# Mutating a nanobody against a sea star SH2 domain

The target was an SH2 domain-containing protein from a sea star (Asteroidea), and the sequence used may be just one domain of it.

Target sequence: MAKEIPAWYFGKVTKDVAHERLAGTMSGTFLVRDNETSRGSYVISMNDNGMVVDYDIRKTGRTLKIRDRDFADLDALIGYYQKYPLDTITLDTPCSKEGMPSPPISPSWHK

Starting nanobody: QVQLQESGGGLVQPGGSLRLSCAASGSIISSYDVGWYRQDPGKGRELVALIDTDGDTAYAGSVKGRFTISRDNAKNTVYLEMSSLKPEDTAVYYCNADAPASSPDLNDFWGQGTQVTVSS

The site consisted mostly of loops: the target's N-terminal M1 to I5, the stretch from Y9 to V13, and N35 to S41, with the strand residue D34 and the more distant K97 and M100. Numbering runs sequentially along each chain and follows no antibody scheme.

Every structure and outcome here was computed, and nothing was measured. Each mutant was compared with the parent, meaning the best design up to that point.

## CDR3 beside target K12 and R39

Mutating L to E at position 106 was predicted to be neutral. The leucine in CDR3 had only grazed target R39, and the glutamate grazed target T37 instead, while binder D105 lost its backbone hydrogen bond to R39. An acid near an arginine might look promising, but no salt bridge formed, and the parent was kept.

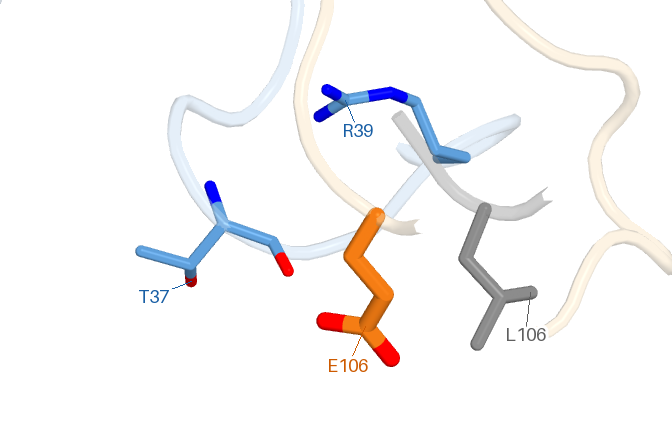
L to E at position 106 near target T37 and R39, with the old side chain in gray, the new one in orange and target residues in blue. Each close-up shows one of several predicted models, with close polar atoms joined by dashes; the text follows the consensus of the predictions, so the two can differ.

The mutant with D to P at position 108 scored below the parent. This CDR3 aspartate had rested against target K12 and formed a salt bridge with it, whereas proline only brushed K12 and R39. Binder A101 also lost touch with target K59. Proline has neither charge nor reach, so it probably offered nothing to replace the hold on K12.

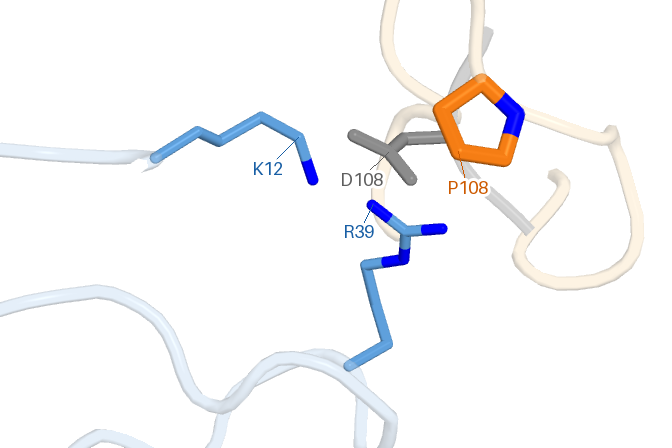
D to P at position 108, with target K12 and R39.

Changing N to K at position 96 was predicted to be severely deleterious. The asparagine, at the base of CDR3, had lain against target K12 in a pocket shared with binder Y37, D98, D108 and W110. The mutant could not be placed reliably on the target, so its contacts were unknown. A longer, positive side chain would plausibly both crowd and repel K12.

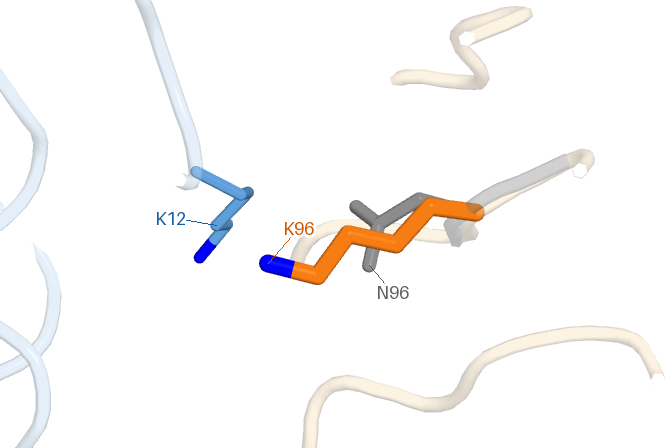
N to K at position 96 beside target K12, with the mutant laid onto the parent's pose.

## CDR2 along the target's N-terminus

With Y to L at position 59, the nanobody was predicted to bind better, and this mutant became the parent. Both residues touched target A2 and made backbone-to-backbone hydrogen bonds with K3 and I5, which do not require any particular side chain. Elsewhere, framework E46 gained contact with target K97, and binder A101 left target K59. Leucine may have fitted more comfortably beside the small A2, but the local contacts did not explain the gain.

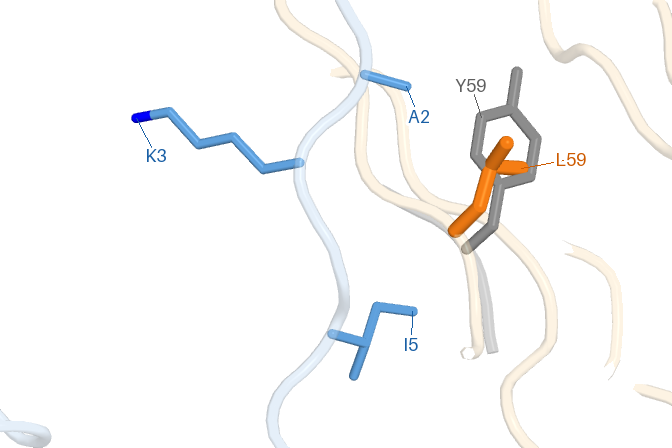
Y to L at position 59, with target A2, K3 and I5.

Next door, A to L at position 58 ranked lower than the new parent. Alanine had touched target K3, and leucine reached I5 as well. However, binder L50 lost its own contact with I5, and A99 lost its backbone hydrogen bond to target R39. The added bulk seemed to displace an existing partner of I5, a reminder that one residue can gain contacts at the expense of the whole interface.

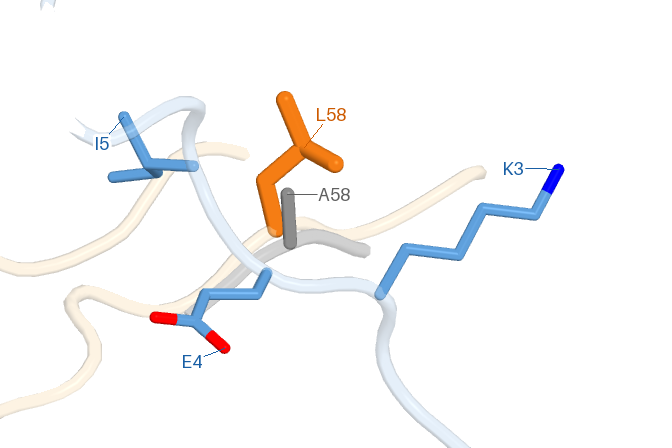
A to L at position 58, with target K3, E4 and I5.

Replacing L with F at position 50 was predicted to be harmful. The leucine had made a hydrophobic contact with target I5, but phenylalanine found no lasting partner, and framework K43 came away from target G99. Although both side chains are nonpolar, the rigid ring probably could not fit where the branched leucine had.

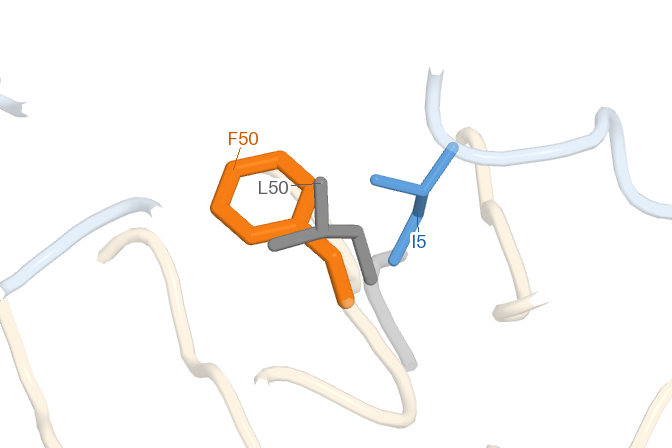
L to F at position 50, with target I5.

## CDR3 and the target loop after D34

The mutation S to D at position 103 was predicted to be harmless, with no advantage over the parent. Serine and aspartate each made only glancing contact with target R39. Binder D98 settled more closely against R39, while framework K43 and E46 lost their contacts with target G99 and K97. This CDR3 position was apparently too peripheral for the charge to matter.

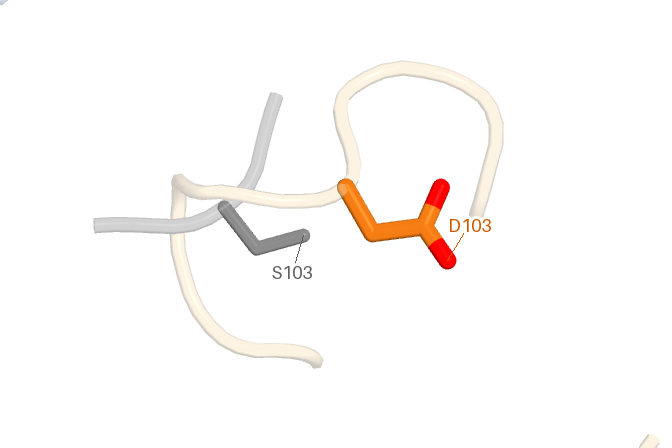
S to D at position 103, with the parent laid onto the mutant's pose and no target residue close enough to draw.

D to M at position 105 scored about level with the parent, which was retained. The backbone hydrogen bond from this CDR3 position to target R39 gave way to a faint touch. Framework R45 picked up target I105, while binder K43 and N96 lost contact with target G99 and K12, respectively. As with the glutamate at 106, losing this hydrogen bond carried no evident net cost.

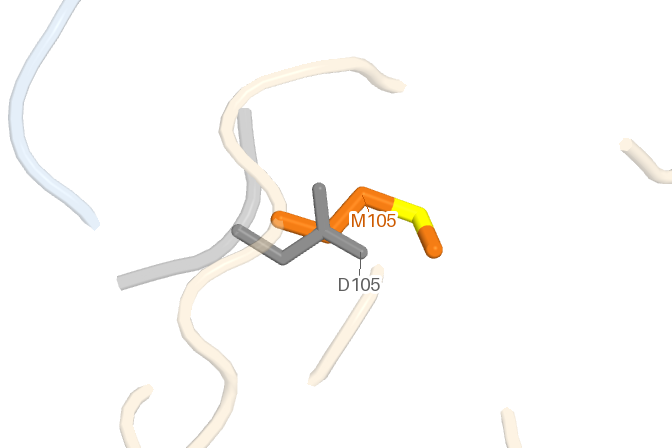
D to M at position 105, with the parent laid onto the mutant's pose and no target residue near enough to show.

Mutating D to W at position 108 was predicted to be beneficial, and the tryptophan was carried forward. The salt bridge to target K12 disappeared, but the large ring kept contact with K12 and extended to V13, D34 and E36. An indole can lie along a lysine's hydrocarbon chain and interact with its positive tip, and the mutation also removed a negative charge near two target acids. Together with the proline result, this suggested that position 108 needed a substantial hold on the target, whether by charge or, better, by broad surface contact.

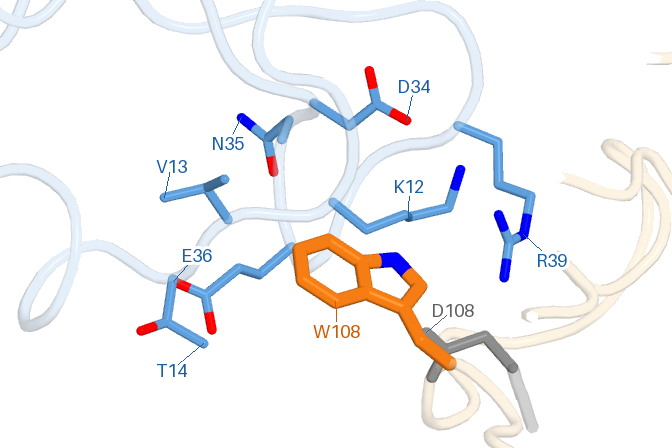
D to W at position 108 with target K12, V13, D34, E36 and R39, the parent laid onto the mutant's pose.

A mutant combining D to N at position 54, P to S at position 104 and L to R at position 106 ranked higher and became the parent. Position 54 in CDR2 stayed off the target, and the new serine in CDR3 just reached target T37. Where leucine had skimmed R39, arginine lay along target D34 and E36 through R39. It formed a salt bridge with D34, a hydrogen bond to the backbone of N35 and a backbone-to-backbone hydrogen bond with T37, despite the like charge of R39 nearby. Binder T57 also gained contact with target A2.

The arginine was the likeliest contributor, since it could pair with D34 as leucine and glutamate could not. Removing the proline may have helped the loop adjust, however, and none of the three mutations was tested alone.

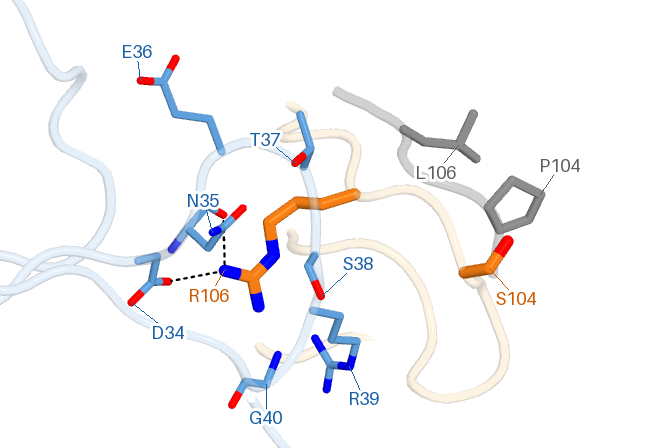
L to R at position 106 and P to S at position 104 beside the target segment from D34 to G40, with the parent laid onto the mutant's pose.

## CDR2 at target A2 and the loops around R39

T to A at position 57 was predicted to be neutral, so the threonine stayed. Alanine gave up the contact with target A2 but preserved the backbone-to-backbone hydrogen bond with K3. This CDR2 position seemed to contribute mainly through its main chain.

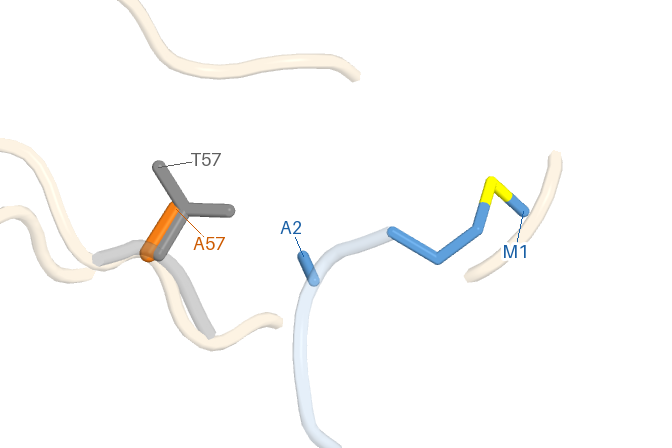
T to A at position 57, with target M1 and A2.

Together, S to K at position 31, T to A at position 57 and P to S at position 100 were predicted to bind worse than the parent. Position 31 in CDR1 remained clear of the target, and A57 again kept only its backbone bond to K3. In CDR3, S100 pressed closer to target R39 than proline had, but binder R106 lost its salt bridge with D34, its hydrogen bond to N35 and its contact with E36. Since the alanine alone had been neutral, suspicion fell on the other two mutations or on the combination.

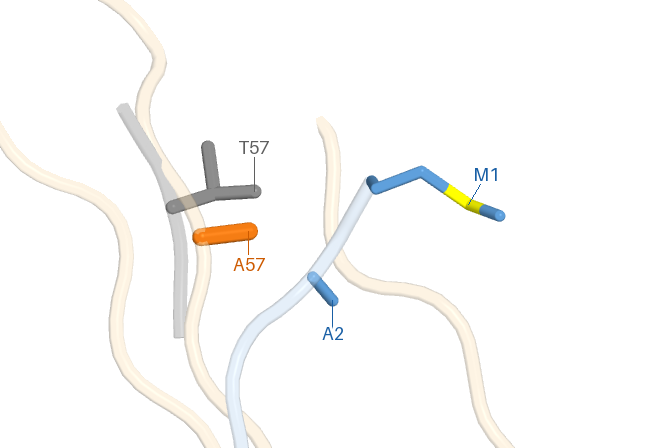
T to A at position 57 in the triple mutant, with target M1 and A2.

The single mutation D to N at position 33 was predicted to be deleterious. In the parent, this CDR1 aspartate formed a salt bridge with target R39, whereas asparagine made no consistent contact. Binder R106 also lost its bonds to target D34 and N35, and T57 left A2. Because asparagine is nearly the same size, the charge was probably what mattered, perhaps by holding R39 in place beside R106.

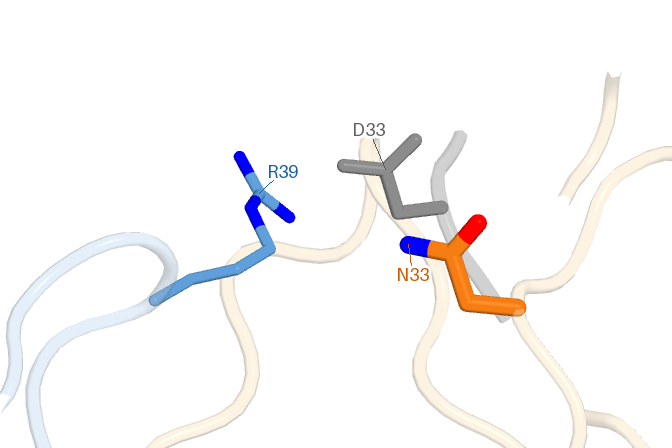
D to N at position 33, with target R39.

Combining I to D at position 28, T to S at position 53 and T to A at position 57 left the ranking essentially unchanged, and the parent stood. Positions 28 in CDR1 and 53 in CDR2 were away from the target before and after, and A57 kept its backbone bond to K3 while losing A2. Binder R106 lost its salt bridge with target D34, which suggested that this bond alone was not decisive.

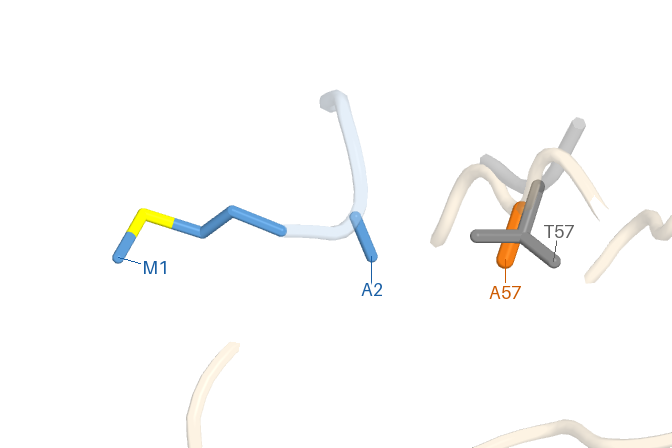
T to A at position 57 in the mutant also changed at 28 and 53, with target M1 and A2.

A mutant carrying S to K at position 31, D to E at position 52 and P to S at position 100 scored below the parent. Neither position 31 nor position 52 in CDR2 engaged the target, and serine, like proline, only grazed target R39. Framework E46 lost contact with target K97. These small shifts did not clearly explain the drop. Both mutants containing K31 and S100 had fared worse, but the two mutations were never separated.

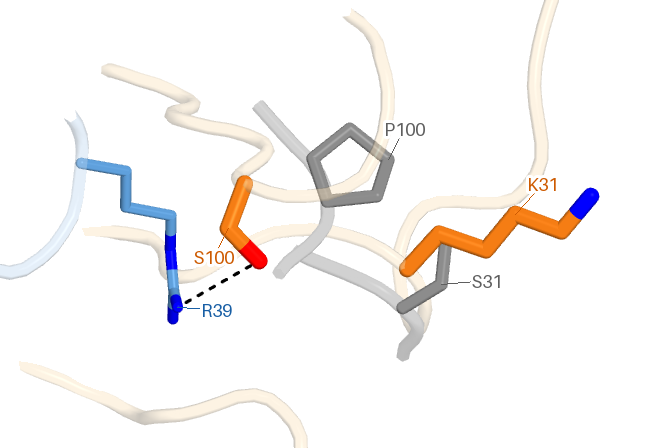
P to S at position 100 and S to K at position 31, with target R39.

On its own, P to R at position 100 was predicted to be harmful. Arginine made fuller contact with target R39 than proline had, but binder R106 lost contact with target T37, and E46 with K97. Two neighboring positive charges may have been unfavorable. Since every mutant lacking P100 ranked lower, the proline may also have held CDR3 in a useful shape.

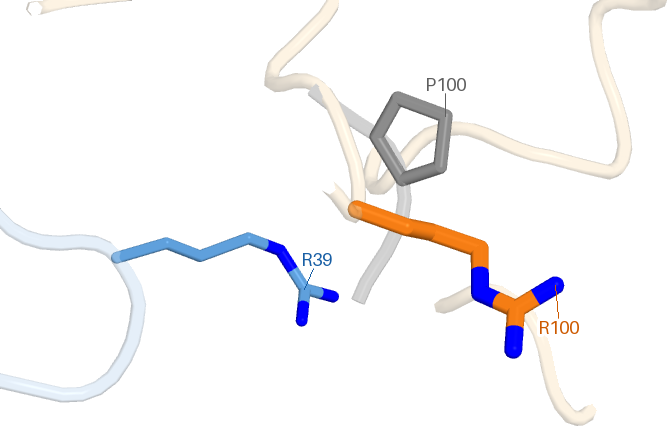
P to R at position 100, with target R39.

## The interface as a whole

The best design carried D to N at position 54, Y to L at 59, P to S at 104, L to R at 106 and D to W at 108. It ranked far above the starting nanobody, and its interface was predicted with confidence.

Final nanobody: QVQLQESGGGLVQPGGSLRLSCAASGSIISSYDVGWYRQDPGKGRELVALIDTNGDTALAGSVKGRFTISRDNAKNTVYLEMSSLKPEDTAVYYCNADAPASSSDRNWFWGQGTQVTVSS

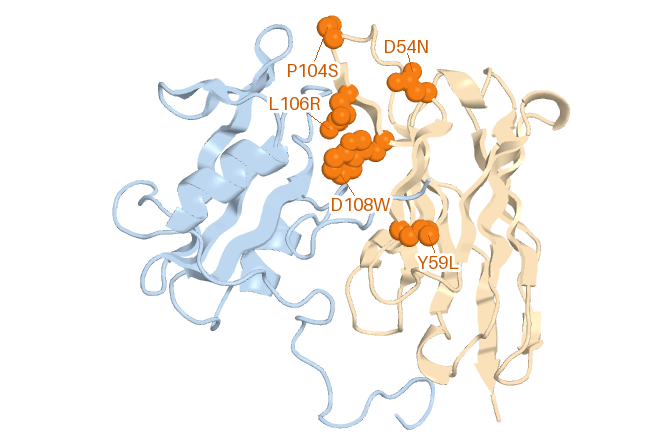
The final complex, with the target in pale blue, the binder in pale orange and side chains that differ from the start as orange spheres.

The predictions favored a binder that held three parts of this target. Around target K12, they favored a pocket of binder Y37, N96, D98 and W110, extended by a large aromatic residue at 108. Lysine at 96 and proline at 108 were the changes to avoid.

At the target segment from D34 to R39, they favored a negative charge at binder position 33, which joined D98 in pairing with R39. The best design also laid an arginine at 106 along this segment, although its individual contribution was not isolated. Keeping proline at 100 was preferred, while the mutations at 103 and 105 made little difference.

Along the target's N-terminus, the predictions favored backbone pairing through binder positions 57 and 59, with leucine at 59, a small residue at 58 and leucine at 50 joining framework L47 against target I5. Extra bulk at 50 or 58 was disfavored, probably because it disturbed that fit.